# Designing a minibinder against a YbjN domain-containing protein

The target is a YbjN domain-containing protein from Actinomycetes.

Target sequence: MNVPYLVPEDEETPYPADFERVVSAVRSMGYALDVIESGRAAGAIFDDIPFLVSFDAAGRFLSIRAVWDTGMEPASAESALFATADNWNREKYFPTVYTAVSPEGKLGVYADFVVDTEAGLSDVQLRDAISSGISTGIAAIRYVKESASETLGWAVTGSDEH

Starting binder sequence: RSKHRKFWAAIFLWDVSIEELRKNGFSKATSKKVTKALQKLFKKNDDDFDFDEFYDVLEFIIAAALDDDDDDDDIEEIIEAAAAR

This is the structural model for those sequences.
């Protein structure tokens, strides 16, 4: 951030949204964060689901992204889970759900809630955005997991590989 | 410190790599190819991600690819040169 800003007395007055404000808001909700890169990104666990909370390089777009590394081979599962994601995206405003190959080389599912912060955010707006991103991300991942259980026989736990 | 840190770092670095490559004029397809190769290069680390090393390697690859006057777009060769640093 190149220009300091004043913090308004009023919770409804927008002011610049930066990573430190987001970290403070998440921590005030009682969650631990693991800062991945100062000023850019942190990981958190919400309801046993890993999330990446990050800004783009310009500091404009805040992303609250739920992540599910399914452990399934893309060739085996991608068509079914793509269809599930497409059904979600057709029916919901948020988050955007998509599949991609994960860092571990397996099929990943991502639920991405993005906020354009160019005009700033009030404290109320920031809390609402974070709460919405978390709650809708959890719902989206659970929806895809339930579909995977029904269509692919996927089991819910990391040790449940039988 | 979370046991998911390596996983989060890998996802974030994918985003960073794509963003920087696209900003430097690389096509979407080439950006994905380079990013996949970077993930392979850093996947072998048993320790926490070294973000400074990642940024250095990415910057080197971008500079080398933009300075290439040949029509050779062998990203693996450029990445091997970066890894040898």

All structures and binding outcomes described here are computed predictions, not measurements.

## 1. I11K

The starting design is the initial running best. Its I11, in the first helix, packs against target L52, V67, P103 and Y110. Scored against the target, candidate I11K shows a large predicted loss in affinity. The binder can no longer be placed reliably, probably because this largely hydrophobic patch offers little compensation for stripping water from a charged amine.

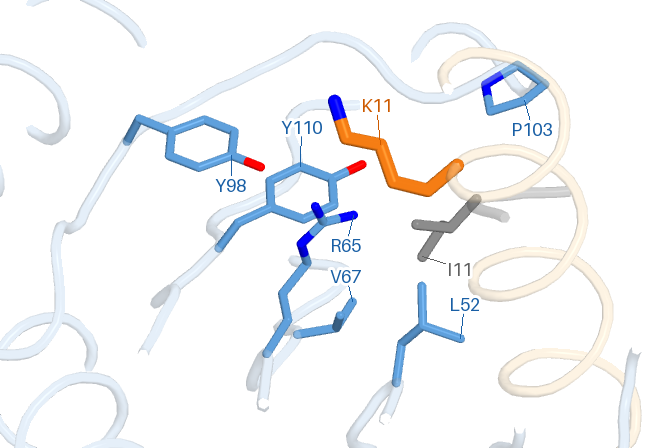
I11K with target L52, R65, V67, Y98, P103 and Y110; close-ups show the old side chain in gray, the new in orange and target residues in blue. In every panel, a dashed line is a polar contact in that particular model; some don't hold up in repeat predictions, and the text doesn't count them.

## 2. A10N/E19M

Binder A10 rests on target P103. Farther along the first helix, E19 forms a salt bridge with target R40, hydrogen-bonds to the A57 backbone and packs against A57 and the like-charged D56. The A10N/E19M candidate's predicted engagement fades sharply, leaving no dependable pose. Methionine cannot reproduce glutamate's polar interactions, and asparagine may suit proline poorly, but their effects are not separated here.

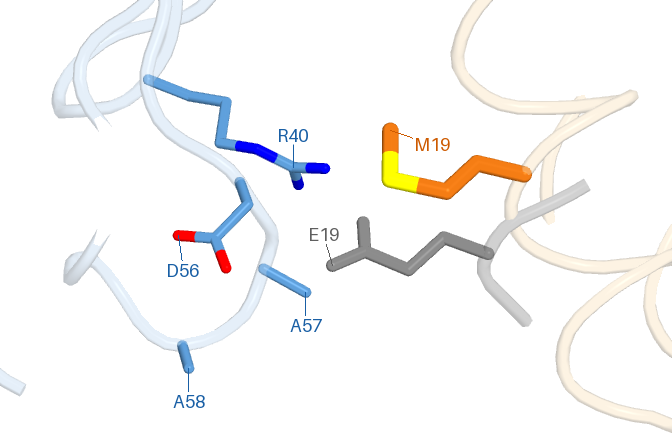
E19M with target R40, D56, A57 and A58.

## 3. R5K/Q39E

Binder R5 lies against target D34 and I36, pairing with the charge of D34 and hydrogen-bonding to the V35 backbone. Q39, in the second helix, only grazes target P103. Engineered into the running best, R5K/Q39E is predicted to loosen binding.

K5 holds no consistent contact. Binder E39 and W14 pack on P103 and K43 pairs with target E104, but I11 leaves target Y110 and E19 loses its salt bridge and hydrogen bond. Lysine may be a poor stand-in for arginine's broad, flat end, although Q39E could also be responsible.

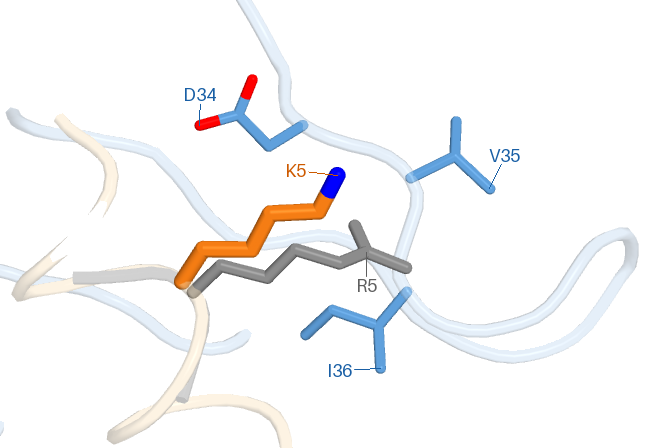
R5K with target D34, V35 and I36.

## 4. E19M

This candidate changes only binder E19, the partner of target R40, D56 and A57. E19M gives a predicted loss in affinity. Methionine finds no lasting contact, and a new salt bridge between binder K43 and target E104 does not make up the difference. The carboxylate's interactions apparently outweigh any repulsion from D56. The loss is milder than with A10N/E19M, suggesting that asparagine adds a cost in that pairing.

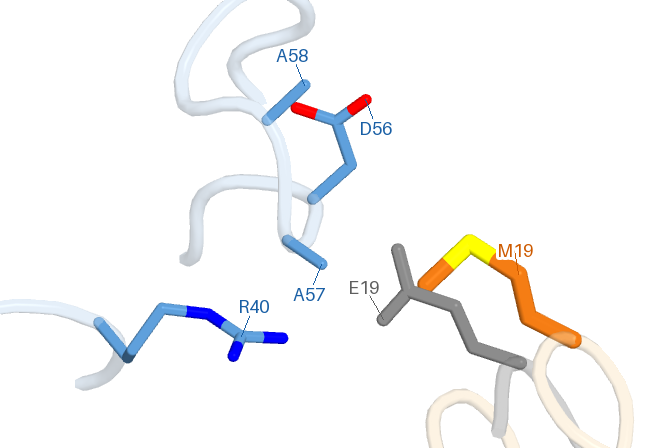
E19M with target R40, D56, A57 and A58.

## 5. A10S

A10S adds a hydroxyl to the small binder side chain that touches target P103. The candidate's engagement likely remains steady in the prediction, and the running best is unchanged. S10 has no persistent contact, while binder K43 again pairs with target E104. Alanine's contact with proline therefore seems to contribute little.

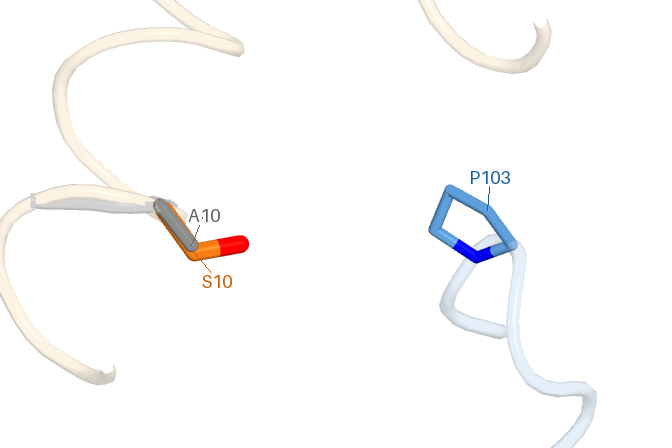
A10S with target P103.

## 6. H4G

Binder H4, near the start of the first helix, packs against target I45 and P50. Introduced into the running best, H4G weakens predicted binding, and no reliable pose emerges. Glycine removes the ring that covers these nonpolar residues and also makes a helix more flexible; either effect could account for the loss.

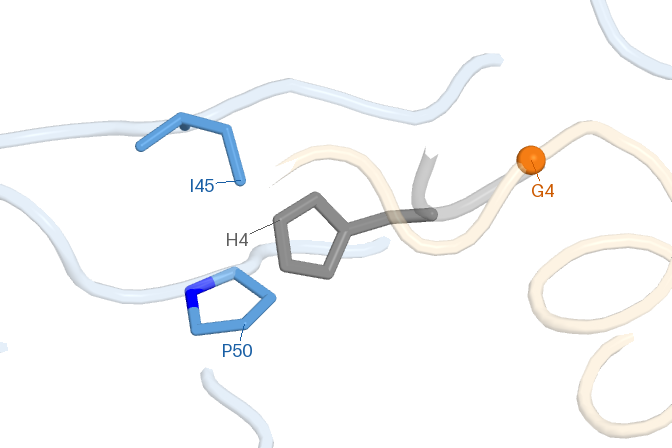
H4G with target I45 and P50.

## 7. S2Y/V16Q

Binder S2, in the N-terminal loop, brushes target D34, while V16 in the first helix only just reaches target R40. Scored against the target, S2Y/V16Q suffers a large predicted loss in affinity, with no well-defined binding pose. Such faint starting contacts do not explain the result, and neither substitution can be singled out.

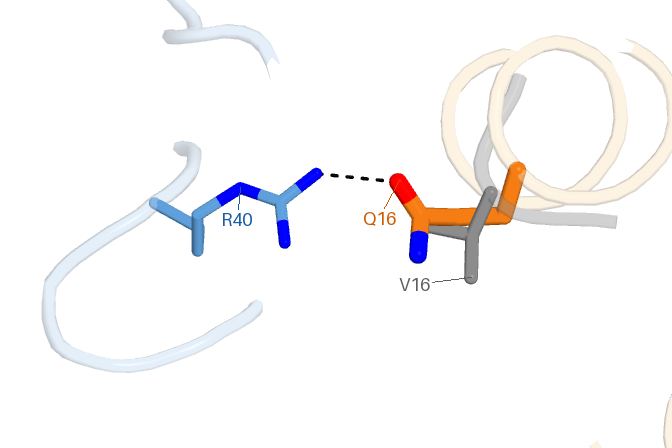
V16Q with target R40.

## 8. F7L

Binder F7 packs from the first helix onto target V67 and D69. The F7L candidate's modelled engagement stays about the same, and the substitution is not kept. Leucine retains V67 but not D69, while binder Q39 settles on target P103 and K43 pairs with target E104. Hydrophobic cover for V67 may matter more than an aromatic ring.

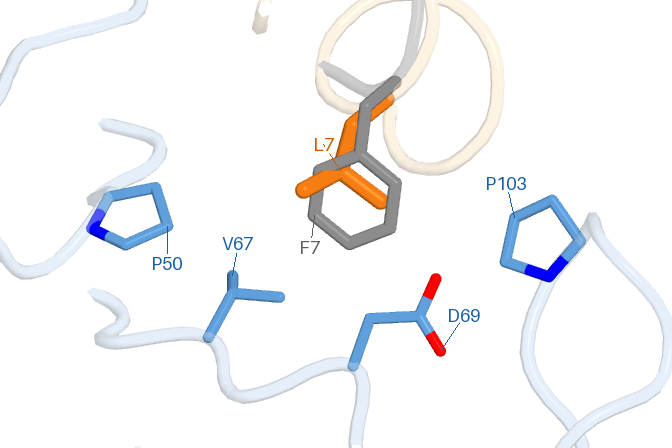
F7L with target P50, V67, D69 and P103.

## 9. E20Q

Binder E20, in the first helix, has no regular partner on the target. Placed in the running best, E20Q is expected to preserve binding and is not carried forward. Glutamine is equally unengaged, so this charge appears dispensable, unlike that of neighboring E19.

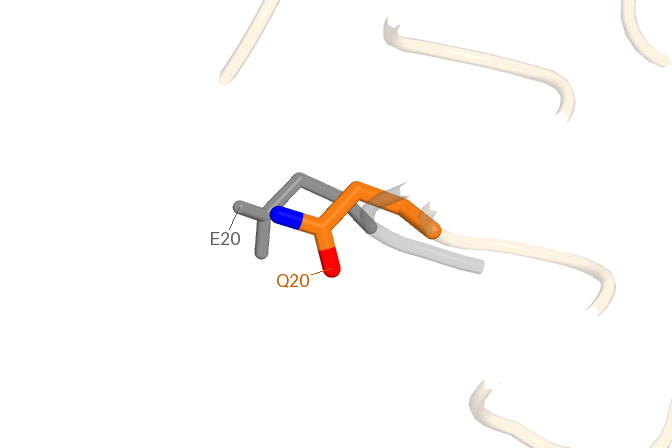
E20Q, with no target residue close enough to be drawn.

## 10. R1Q

R1, in the binder's N-terminal loop, makes only glancing contact with target D34. Candidate R1Q shows essentially no change in predicted affinity, so the starting design remains the running best. Glutamine touches D34 just as lightly. A positive charge on a chain end, which is often mobile, seems to gain little from being near an aspartate.

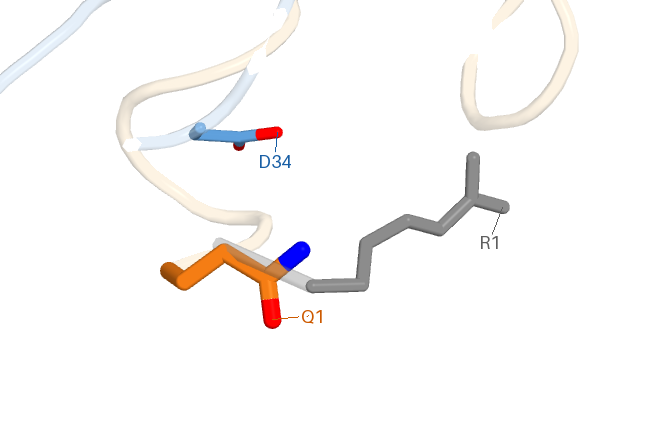
R1Q with target D34, the old binder laid onto the new pose.

## 11. R5W

R5W places an indole ring where binder R5 packs on target D34 and I36, forms a salt bridge with D34 and hydrogen-bonds to the V35 backbone. The candidate's predicted engagement intensifies, and it becomes the running best.

W5 gives up the salt bridge but keeps the packing and the hydrogen bond. The backbone of binder S2 now hydrogen-bonds to D34, W8 gains target F51 and F12 gains I36, although I11 loses target Y110. Arginine and tryptophan share a flat group bearing a hydrogen-bond donor, which lysine lacks. That shape, rather than positive charge, plausibly suits this edge of the target's sheet.

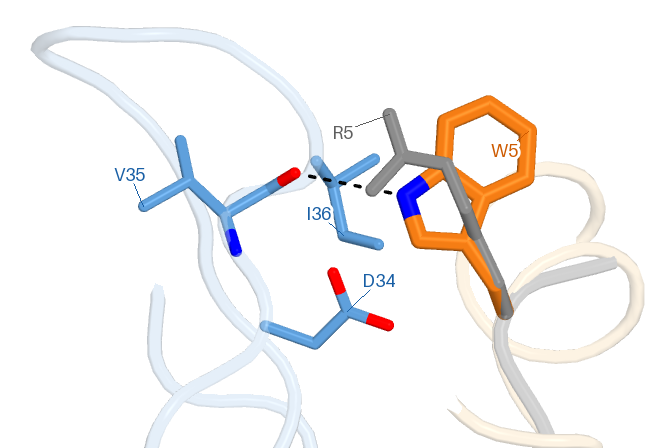
R5W with target D34, V35 and I36.

## 12. A9M/E19I

In the binder's first helix, A9 skims target I36, and E19 engages target R40, D56 and A57. Built into the running best, A9M/E19I is predicted to loosen binding.

M9 packs on I36, but I19 makes no stable contact. Binder W5 exchanges its hydrogen bond to target V35 for packing, F7 loses a contact with target P103, and W8 leaves target L52. Removal of the carboxylate is a likely contributor, as with E19M, though methionine might also crowd its neighbors.

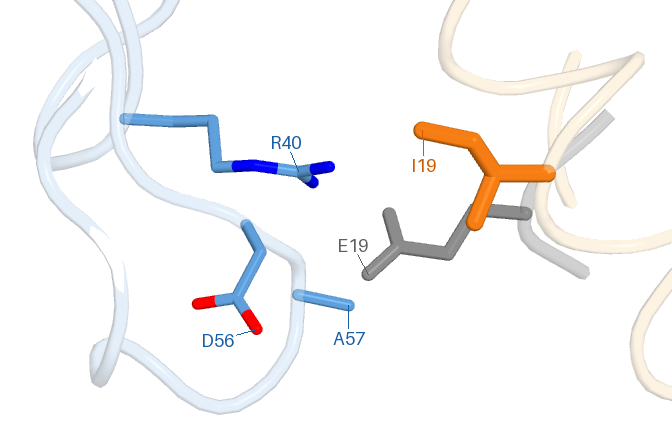
E19I with target R40, D56 and A57.

## 13. E19K/F51D

This candidate reverses the charge of binder E19, beside target R40, D56 and A57, and replaces binder F51, which packs from the third helix onto target I36. E19K/F51D brings a large predicted loss in affinity, and its pose is uncertain. Lysine would face a like charge in R40, while aspartate would replace hydrophobic packing with a charge near acidic target D34 and E37. Both may contribute.

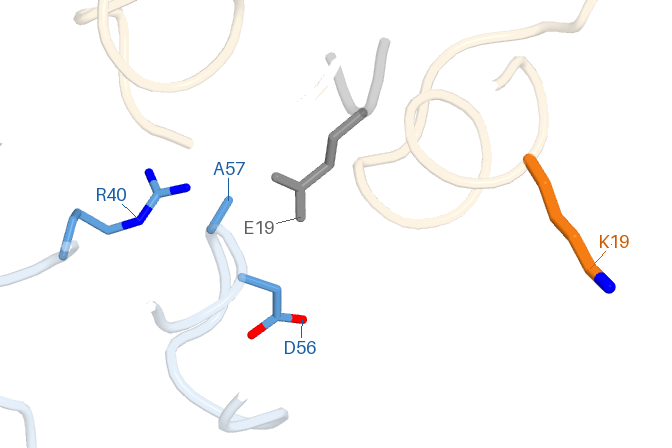
E19K with target R40, D56 and A57, the variant laid onto the earlier design's pose.

## 14. E19K

Here binder E19, with its bonds to target R40 and A57, is changed alone. The E19K candidate's engagement fades in the prediction, though less than with E19K/F51D.

K19 finds no steady partner, even in target D56. Binder S2 gains a hydrogen bond to target D34, F7 shifts from target P103 to P50, and F12 reaches target S54, while W8 loses target F51 and L52. The site appears to favor an acid, and the comparison suggests that F51D carries an additional penalty.

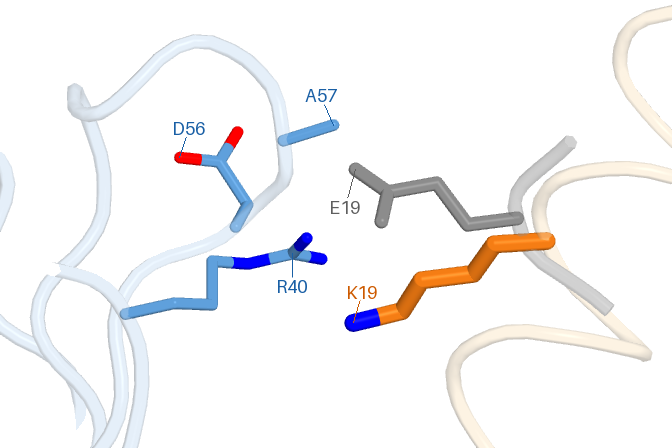
E19K with target R40, D56 and A57.

## 15. A10L/Y55R

Binder A10 touches target P103, and Y55, in the third helix, packs against and hydrogen-bonds to target E37. Engineered into the running best, A10L/Y55R tightens predicted binding, and both substitutions join R5W.

L10 packs on P103, and R55 forms a salt bridge with E37 despite lying near the target's positive R40. Binder F12 gains target S54 and Q39 gains P103, while W8 loses target L52 and binder D52 approaches the like-charged E37. A larger nonpolar surface on proline and a charge pair with glutamate are both plausible benefits, but neither is tested alone.

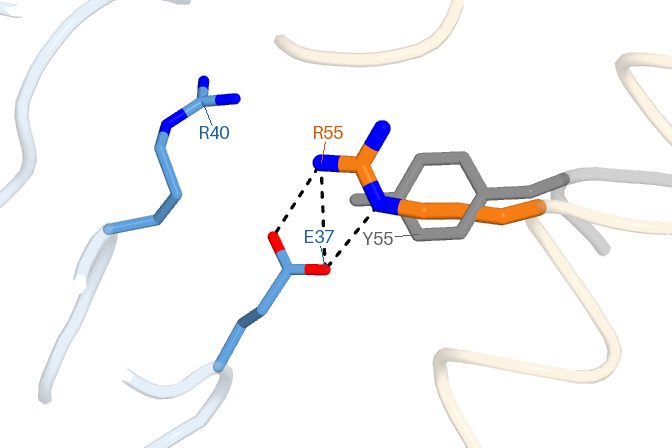
Y55R with target E37 and R40.

## 16. I11Q

In the current running best, binder I11 contacts target L52, V67, P103 and Y110. Scored against the target, I11Q gives a predicted loss in affinity. Glutamine retains P103 and Y110, even hydrogen-bonding to the tyrosine, but loses L52 and V67. Together with I11K, this suggests that the patch prefers a hydrophobic side chain and that one hydrogen bond is insufficient compensation.

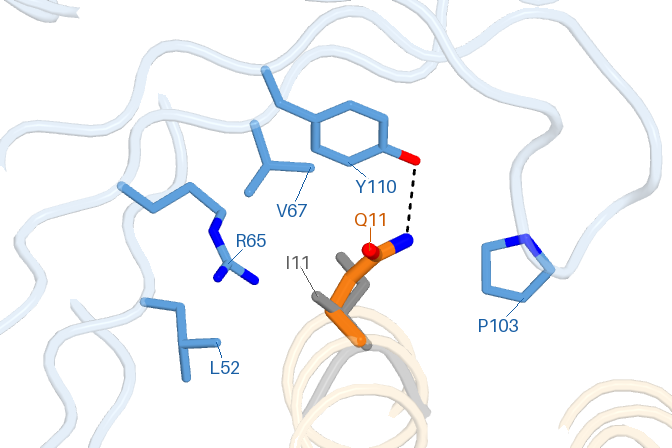
I11Q with target L52, R65, V67, P103 and Y110.

## 17. W8F

Binder W8, in the first helix, spreads over target D34, I36, G43, A44, I45 and P50 and hydrogen-bonds to the backbone of target F51. The W8F candidate's modelled engagement strengthens, making it the running best.

F8 packs on target I36, G43, A44, P50 and F51, giving up D34, I45 and the hydrogen bond. Binder R55 adds packing on target E37, and I11 loses target L52. The smaller ring may sit more comfortably over glycine and alanine, although the contacts alone do not explain the gain.

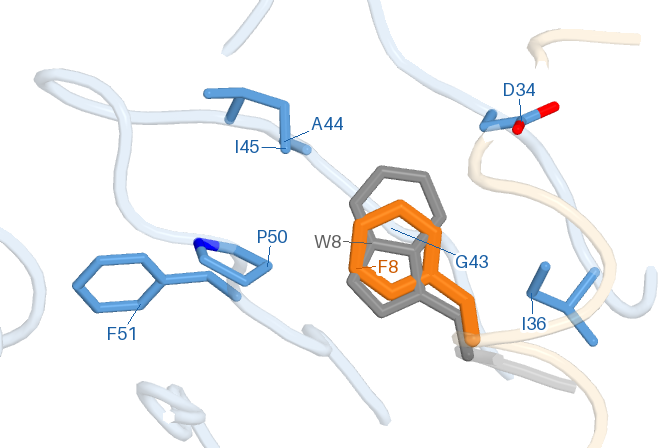
W8F with target D34, I36, G43, A44, I45, P50 and F51.

## The best design and what the target favors

The best design carries R5W/W8F/A10L/Y55R. It is predicted to bind far better than the starting design, with a confidently modelled interface.

Final binder sequence: RSKHWKFFALIFLWDVSIEELRKNGFSKATSKKVTKALQKLFKKNDDDFDFDEFRDVLEFIIAAALDDDDDDDDIEEIIEAAAAR

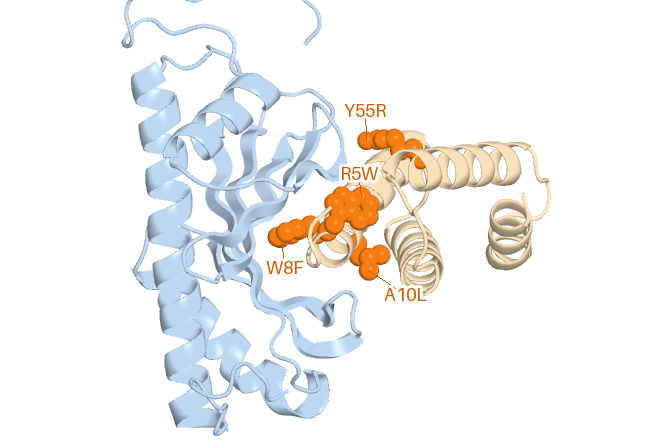
The final complex, with the target in pale blue, the binder in pale orange and side chains that differ from the start as orange spheres.

The predictions favor a largely hydrophobic helix face laid across the target's strands. Binder position 5 suits a flat hydrogen-bond donor, best tryptophan among those tried, at target D34, V35 and I36. Position 8 prefers phenylalanine to tryptophan over target G43 and A44, and position 11 needs a nonpolar side chain against target V67 and P103. Histidine at 4 covers target I45, and position 7 accepts phenylalanine or leucine at V67. Binder F12 and F51 both pack on target I36, though F12 is never varied.

Charge pairs border this core. Glutamate at binder position 19, facing target R40 and the A57 backbone, is preferred to every replacement tried. Binder D15 and K43 pair with target R65 and E104, but are untested. Leucine at 10, on target P103, and arginine at 55, on target E37, are favored as a pair, while positions 1 and 20 tolerate glutamine.

The predictions argue against polar or charged residues at binder position 11, glycine at 4, loss of the acid at 19 and probably aspartate at 51. S2Y/V16Q is also disfavored, a reminder that even lightly contacting positions are not necessarily free to change.